Fitting a small helical binder to a tail completion protein

The surface this binder covers on the tail completion protein is mostly loops and strands, offering small polar side chains, exposed backbone and a few hydrophobic groups. The binder has 74 residues and meets it with two helices. All structures and binding effects described here are computed, not measured.

The target sequence: MPTPAITTLRTTLATALIDNTRWTTYAFPPATIIANSCIVSPADPYLTPNNNSQISISPLASFTIMLVCPLFDNEGNLNGIEDFVVRAFNLLAASSLTYNIGSVSTPSVLNAASGDLLSCEMSVSILTSWS

The starting binder: SLSEEDKQRFLDHMRDSLRAMKAGGVSSDEIRYIAERFALGIEEAGIDRSDPELRRIMREMMEAFPEAREFFAQ

Structure prediction before any mutation:
Amino acid sequence: MPTPAITTLRTTLATALIDNTRWTTYAFPPATIIANSCIVSPADPYLTPNNNSQISISPLASFTIMLVCPLFDNEGNLNGIEDFVVRAFNLLAASSLTYNIGSVSTPSVLNAASGDLLSCEMSVSILTSWS
Amino acid sequence: SLSEEDKQRFLDHMRDSLRAMKAGGVSSDEIRYIAERFALGIEEAGIDRSDPELRRIMREMMEAFPEAREFFAQ
Repeated sequence: MPTPAITTLRTTLATALIDNTRWTTYAFPPATIIANSCIVSPADPYLTPNNNSQISISPLASFTIMLVCPLFDNEGNLNGIEDFVVRAFNLLAASSLTYNIGSVSTPSVLNAASGDLLSCEMSVSILTSWS
Repeated sequence: SLSEEDKQRFLDHMRDSLRAMKAGGVSSDEIRYIAERFALGIEEAGIDRSDPELRRIMREMMEAFPEAREFFAQ
């Protein structure tokens, strides 16, 4: 089935990752990262053309899904971020997108004014189209 | 309808966001976006708007942030 065009793919991916009861989903990097966020950003490299010299290039679009939860002072830290990772996977699996999950990073601590946060990055790639 | 556990998770999410917005560094446009997402979440999840905890959180957001009034004032 056709994938969304390059010009709409980031928003389509972000829409698939909406769960307003768990987190706020962003199709763009916010000015300040806050707890309970799912942030869809282009990865580096963003677009990898499958250029075989002539025509019908179907580029591979690469994204980083950053999942952010509060940092707890116990084992709950890992349960919280692991629950977010599983939820993101399940949302993608329920979507109509044809995706590949490359990796999920080790959790990292982010220092924020409202308190420390825990984050993971999930790499996702999707074949897209020029149209 | 949400389970009590899912409802509590949503309320915790709203409280965390309110705390973050009060701490600063969240732009006016982002506050408006967050408030809009919460209003949609309340409607989509069918959370009772008369719930005392939800009403308290919404009231606090509207008092602190005029951007939220558009989405929480009825």

Each step makes replacements in the incumbent, the best binder so far, and they carry forward only if the variant takes its place.

Step 1 makes Asp16→Tyr in the first helix and Arg37→Ile in the second. The old residues hydrogen-bond to target Asn36 and Asn20, respectively. The predicted verdict is strongly unfavorable. Tyr16 rests on target Pro70 and Phe72, while Ile37 only grazes the surface. A ring at 16 or a nonpolar group at 37 may suit these partly polar sites poorly.

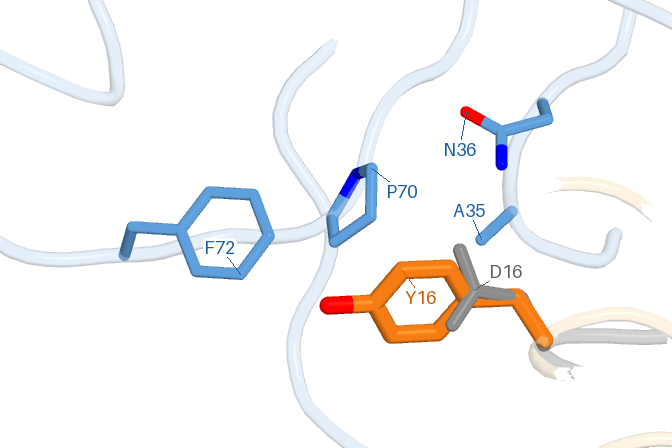
Asp16→Tyr, with the old side chain gray, the new one orange, and target Ala35, Asn36, Pro70 and Phe72 blue. In every panel, a dashed line is a polar contact in that particular model; the text counts only contacts that most of the models share.

Step 2, Phe10→Asp, replaces a first-helix ring lying against target loop residues Asn20 and Thr21. It greatly weakens the modelled interaction. No reliable bound structure emerges, but a short, charged side chain probably cannot supply the ring's packing.

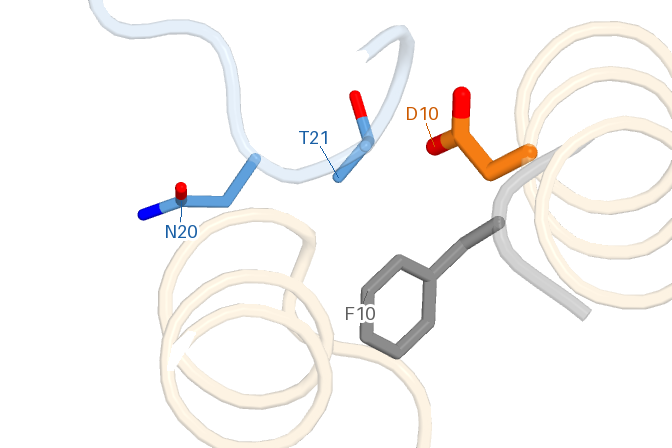
Phe10→Asp beside target Asn20 and Thr21.

Step 3 combines Phe10→Thr and Asp16→Phe with Tyr33→Thr. Tyr33, in the second helix, covers target strand residues Thr24 and Tyr26 and hydrogen-bonds to the Thr25 backbone. This binder is predicted to grip far worse. Its placement is uncertain, and although losing two packed rings looks costly, no single replacement can be blamed.

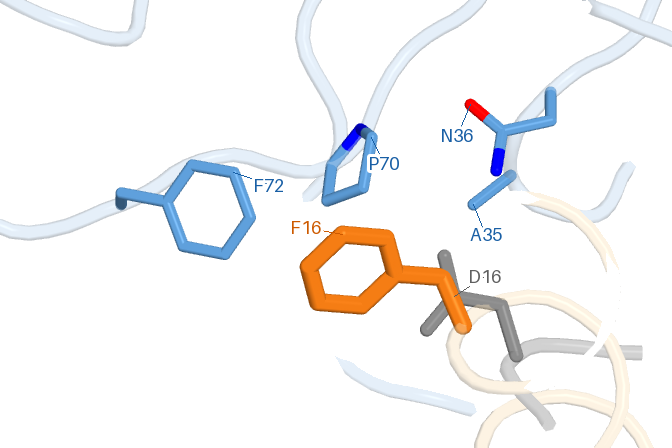
Asp16→Phe near target Asn36, Pro70 and Phe72.

Step 4 pairs His13→Asn with Gly25→Asp. His13, in the first helix, nestles against target Arg22, Trp23 and Asn36 and hydrogen-bonds to Thr24, while the loop residue Gly25 bonds through its backbone to target Thr32. The pair sharply weakens predicted binding. The geometry is unresolved, though asparagine may be too small to fill histidine's place.

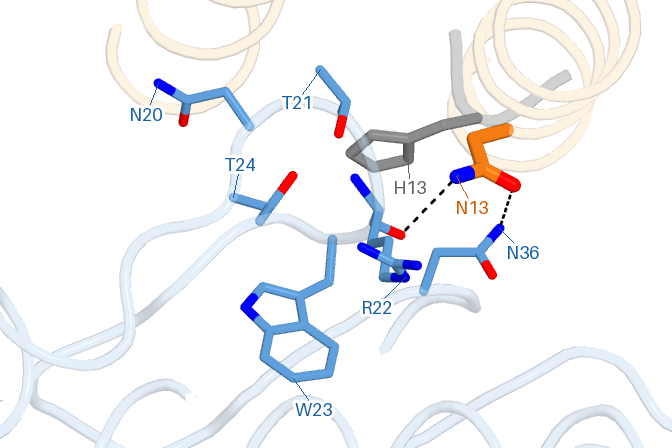
His13→Asn among target Arg22, Trp23, Thr24 and Asn36.

Step 5 makes Tyr33→Phe, Gly41→Leu and Glu44→Ala along the second helix, where Gly41 brushes target Asn20 and Glu44 hydrogen-bonds to it. Relative to the incumbent, the set is predicted to strongly disfavor complex formation. There is no dependable model of the contacts, but removing a hydroxyl and a carboxylate plausibly costs hydrogen bonds.

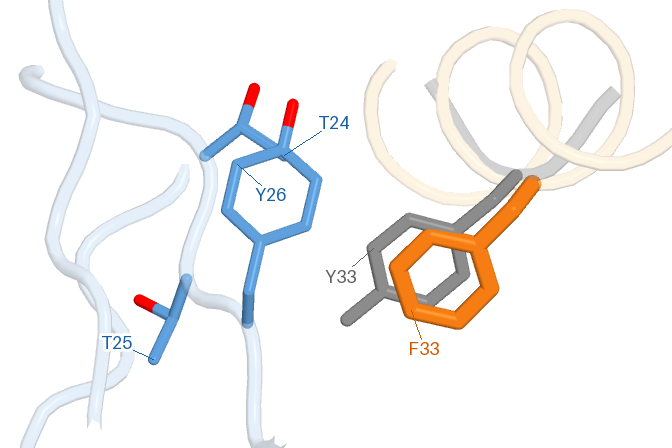
Tyr33→Phe, overlaid on the earlier design's pose, with target Thr24, Thr25 and Tyr26.

Step 6 tries Leu2→Glu and Val26→Asn in the binder's loops. Leu2 skims target Thr21, and Val26 skims target Thr32 and Ile34. The pair hurts computed binding. Glu2 finds no lasting partner, Asn26 hydrogen-bonds to the backbone of target Thr32, and binder Glu44 gains packing against target Asn20. These contacts do not explain the decline.

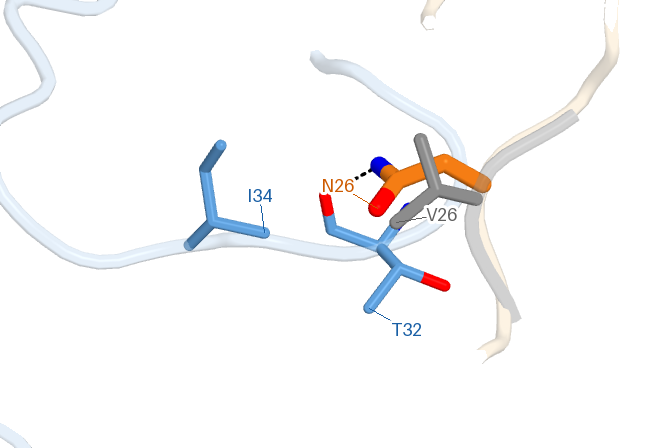
Val26→Asn beside target Thr32 and Ile34.

Step 7 brings Gly25→Tyr, at the backbone link to target Thr32, and Ile34→Leu, at a second-helix position lightly touching target Thr24, Tyr26 and Ile34. The computed verdict is unfavorable. Leu34 meets target Thr24, and Tyr25 keeps its link while reaching target Ala113 and Ser114. Binder Ala23 loses its hold on that pair, so the ring may simply displace an existing contact.

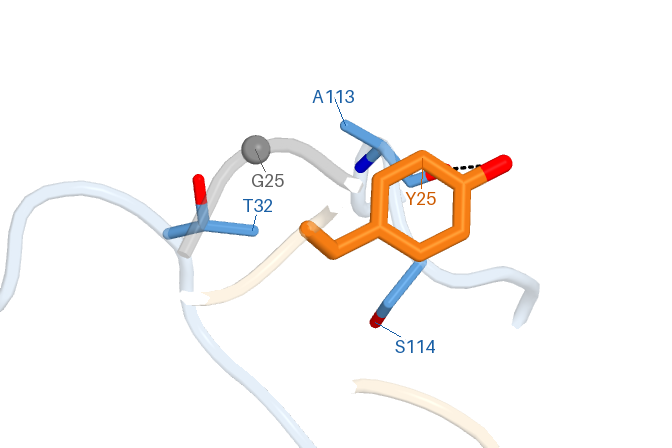
Gly25→Tyr with target Thr32, Ala113 and Ser114.

Step 8 combines His13→Arg, Ala23→Arg and Arg37→Gln, altering the hydrogen-bond partners of target Thr24 and Asn20 and the methyl group against target Ala113 and Ser114. The predicted interaction becomes much weaker. The binder cannot be placed reliably, and the long arginines may crowd sites that held compact residues.

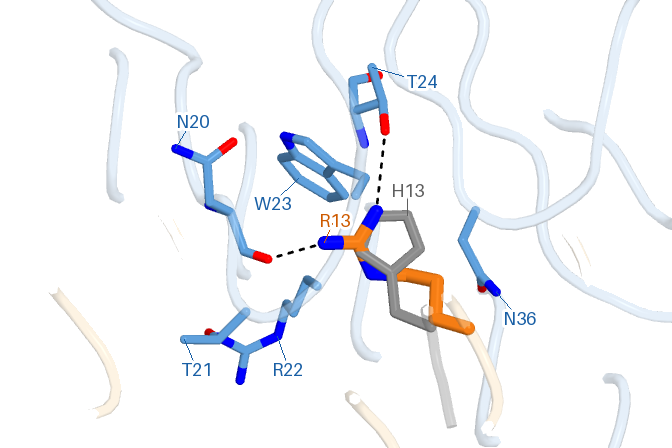
His13→Arg among target Arg22, Trp23, Thr24 and Asn36.

Step 9 makes Phe10→Leu and Ala23→Pro, at the contacts with the target loops around Thr21 and Ser114. The expected grip is far worse. Leu10 touches target Thr21 and forms a backbone hydrogen bond with it but lets go of Asn20, and Pro23 makes no stable contact. Leucine probably covers too little, and proline may distort the helix.

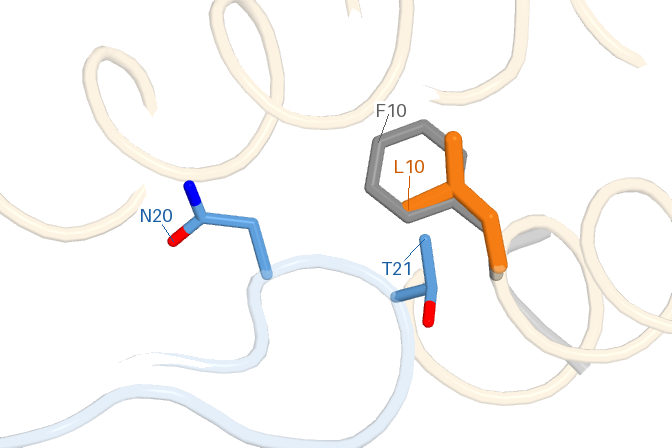
Phe10→Leu beside target Asn20 and Thr21.

Step 10 tests Ala23→Trp alone, where alanine sits against target Ala113 and Ser114. It weakens predicted binding severely. Tryptophan reaches only the same partners, which suggests that its bulk is hard to accommodate and buys nothing.

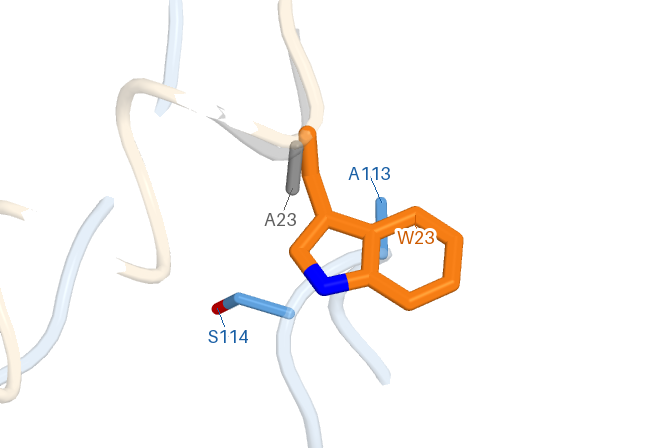
Ala23→Trp beside target Ala113 and Ser114.

Step 11, Ile34→Val, shortens the binder side chain that grazes target Thr24, Tyr26 and Ile34. In the model, this seems to heavily disfavor complex formation. Val34 no longer reaches target Thr24, although binder Val26 and Arg37 gain contacts. Such small shifts leave the size of the drop unexplained.

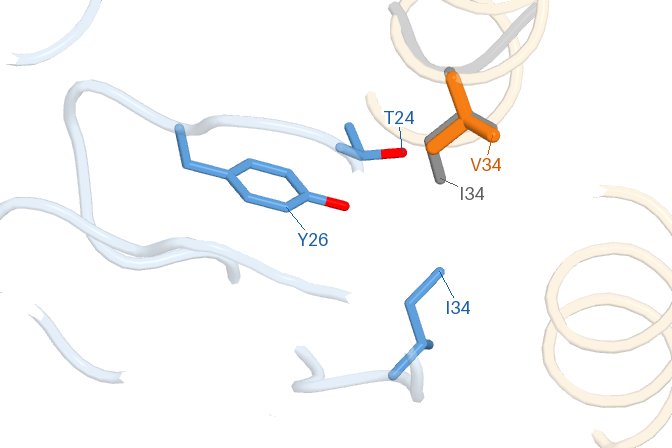
Binder Ile34→Val with target Thr24, Tyr26 and Ile34.

Step 12, Leu40→Ala, trims a second-helix residue in glancing contact with target Asn20. It helps predicted binding, and the variant becomes the incumbent. Ala40 remains peripheral, but binder Arg37 now lies against target Thr24. Removing bulk may let this neighbor settle onto the strand.

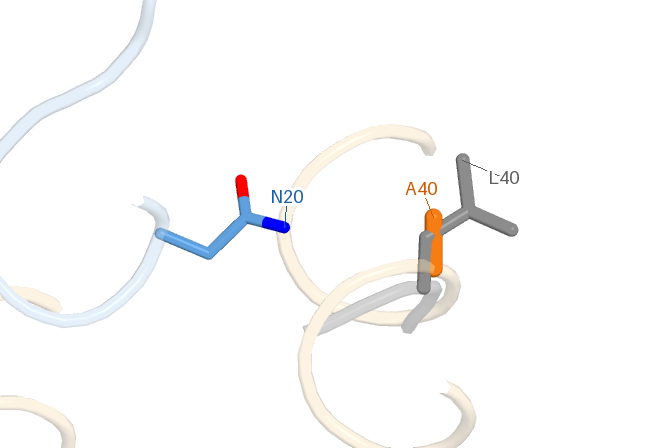
Leu40→Ala near target Asn20.

Step 13 makes Asp16→Glu and Arg37→Gln, whose old side chains meet target Asn36 and Thr24, respectively. The predicted verdict is favorable, and both join Ala40 in the incumbent. Glu16 trades the hydrogen bond for packing against target Ala35 and Pro70, while Gln37 stays on target Thr24. Unlike in step 1, both side chains stay polar and flexible, which may suit this surface, though their contributions cannot be separated.

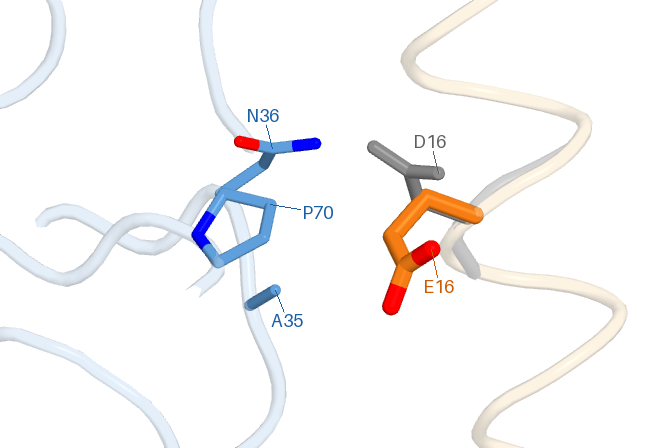
Asp16→Glu with target Ala35, Asn36 and Pro70.

Step 14 tries His13→Arg, Arg19→Phe and Ala23→Val in the first helix. His13 still bonds to target Thr24, and the other two touch target Ser114, with Arg19 hydrogen-bonding to its backbone. The modelled interaction weakens greatly. Val23 keeps its contact, but Phe19 has no steady partner. Arg13 forms a salt bridge with target Asp83 yet sits near target Arg22, so repulsion and lost hydrogen bonds may outweigh the gain.

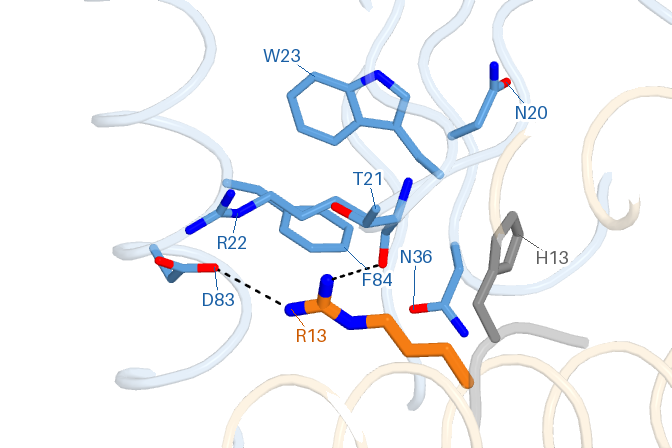
His13→Arg among target Arg22, Asn36, Asp83 and Phe84.

Step 15 isolates His13→Thr, at the junction of target Arg22, Trp23, Thr24 and Asn36. This binder is expected to grip far worse. Of those partners, threonine retains only Asn36, probably because it lacks the ring's reach and breadth.

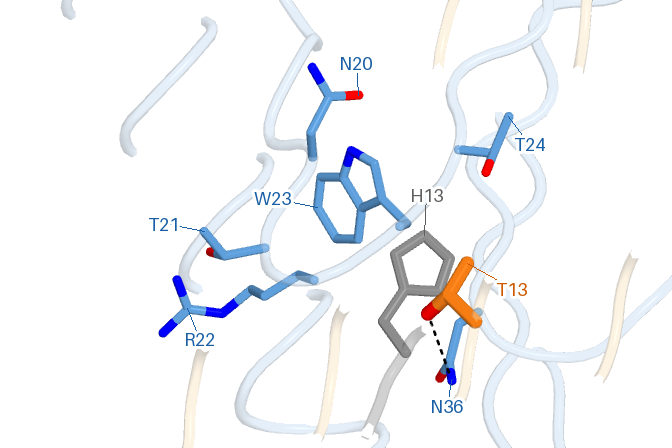
His13→Thr among target Arg22, Trp23, Thr24 and Asn36.

Step 16 combines Ala20→Ser and Gly24→Ala in the first helix with Ala45→Leu in the second. Ala20 rests on target Ile34, Gly24 brushes target Ala113, and Ala45 has no consistent partner. The set strengthens predicted binding and is kept. Ser20 retains its packing and adds hydrogen bonds to target Ser114 and the Ala35 backbone. Ala24 meets target Ala113 and Ser114, Leu45 reaches target Thr21, and binder His13 shifts its hydrogen bonding from target Thr24 to Asn36. Together, the replacements probably fill small gaps.

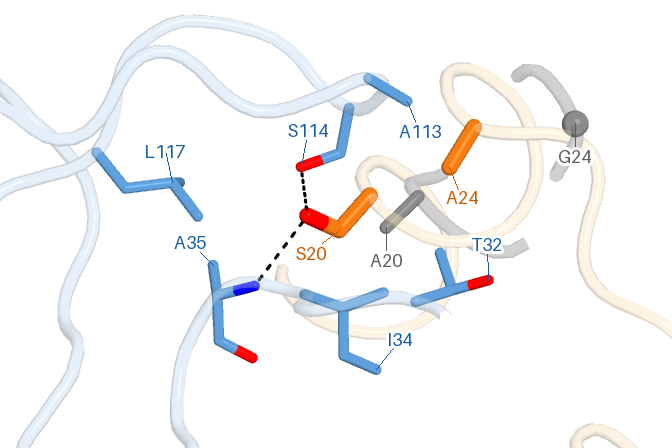
Ala20→Ser and Gly24→Ala with target Ile34, Ala35, Ala113 and Ser114.

The best design carries Asp16→Glu, Ala20→Ser, Gly24→Ala, Arg37→Gln, Leu40→Ala and Ala45→Leu. It is predicted to bind far better than the start, with a confidently modelled interface.

Its sequence: SLSEEDKQRFLDHMRESLRSMKAAGVSSDEIRYIAEQFAAGIEELGIDRSDPELRRIMREMMEAFPEAREFFAQ

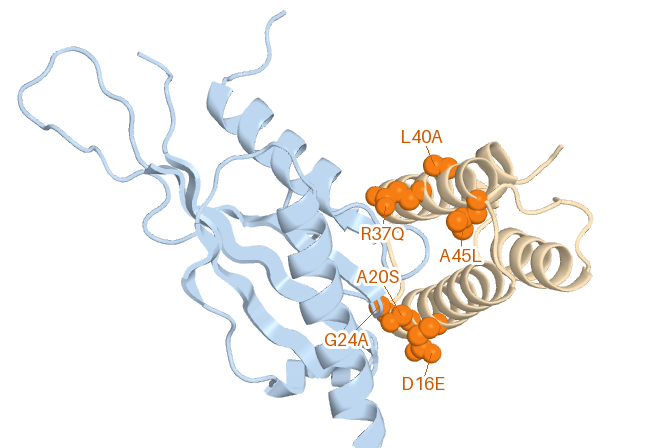
The final complex, with the target pale blue, the binder pale orange and the changed side chains as orange spheres.

For this target, the predictions favor three binder rings: Phe10 over target Asn20 and Thr21, His13 against target Arg22, Trp23 and Asn36, and Tyr33 along the strand around target Thr25, although Tyr33 is never replaced alone. Facing the target's Ala113 and Ser114 loop, they prefer small residues, with serine at 20 and alanine at 23 and 24. They also favor flexible polar side chains at 16 and 37, isoleucine at 34, alanine at 40 and leucine at 45, with binder Glu30 and Glu44 hydrogen-bonding to target Thr32 and Asn20.

They argue against shrinking the rings at 10 and 13, shortening 34 or adding bulk at 23 and, less directly, against aromatics at 16 or 25 and arginine at 13.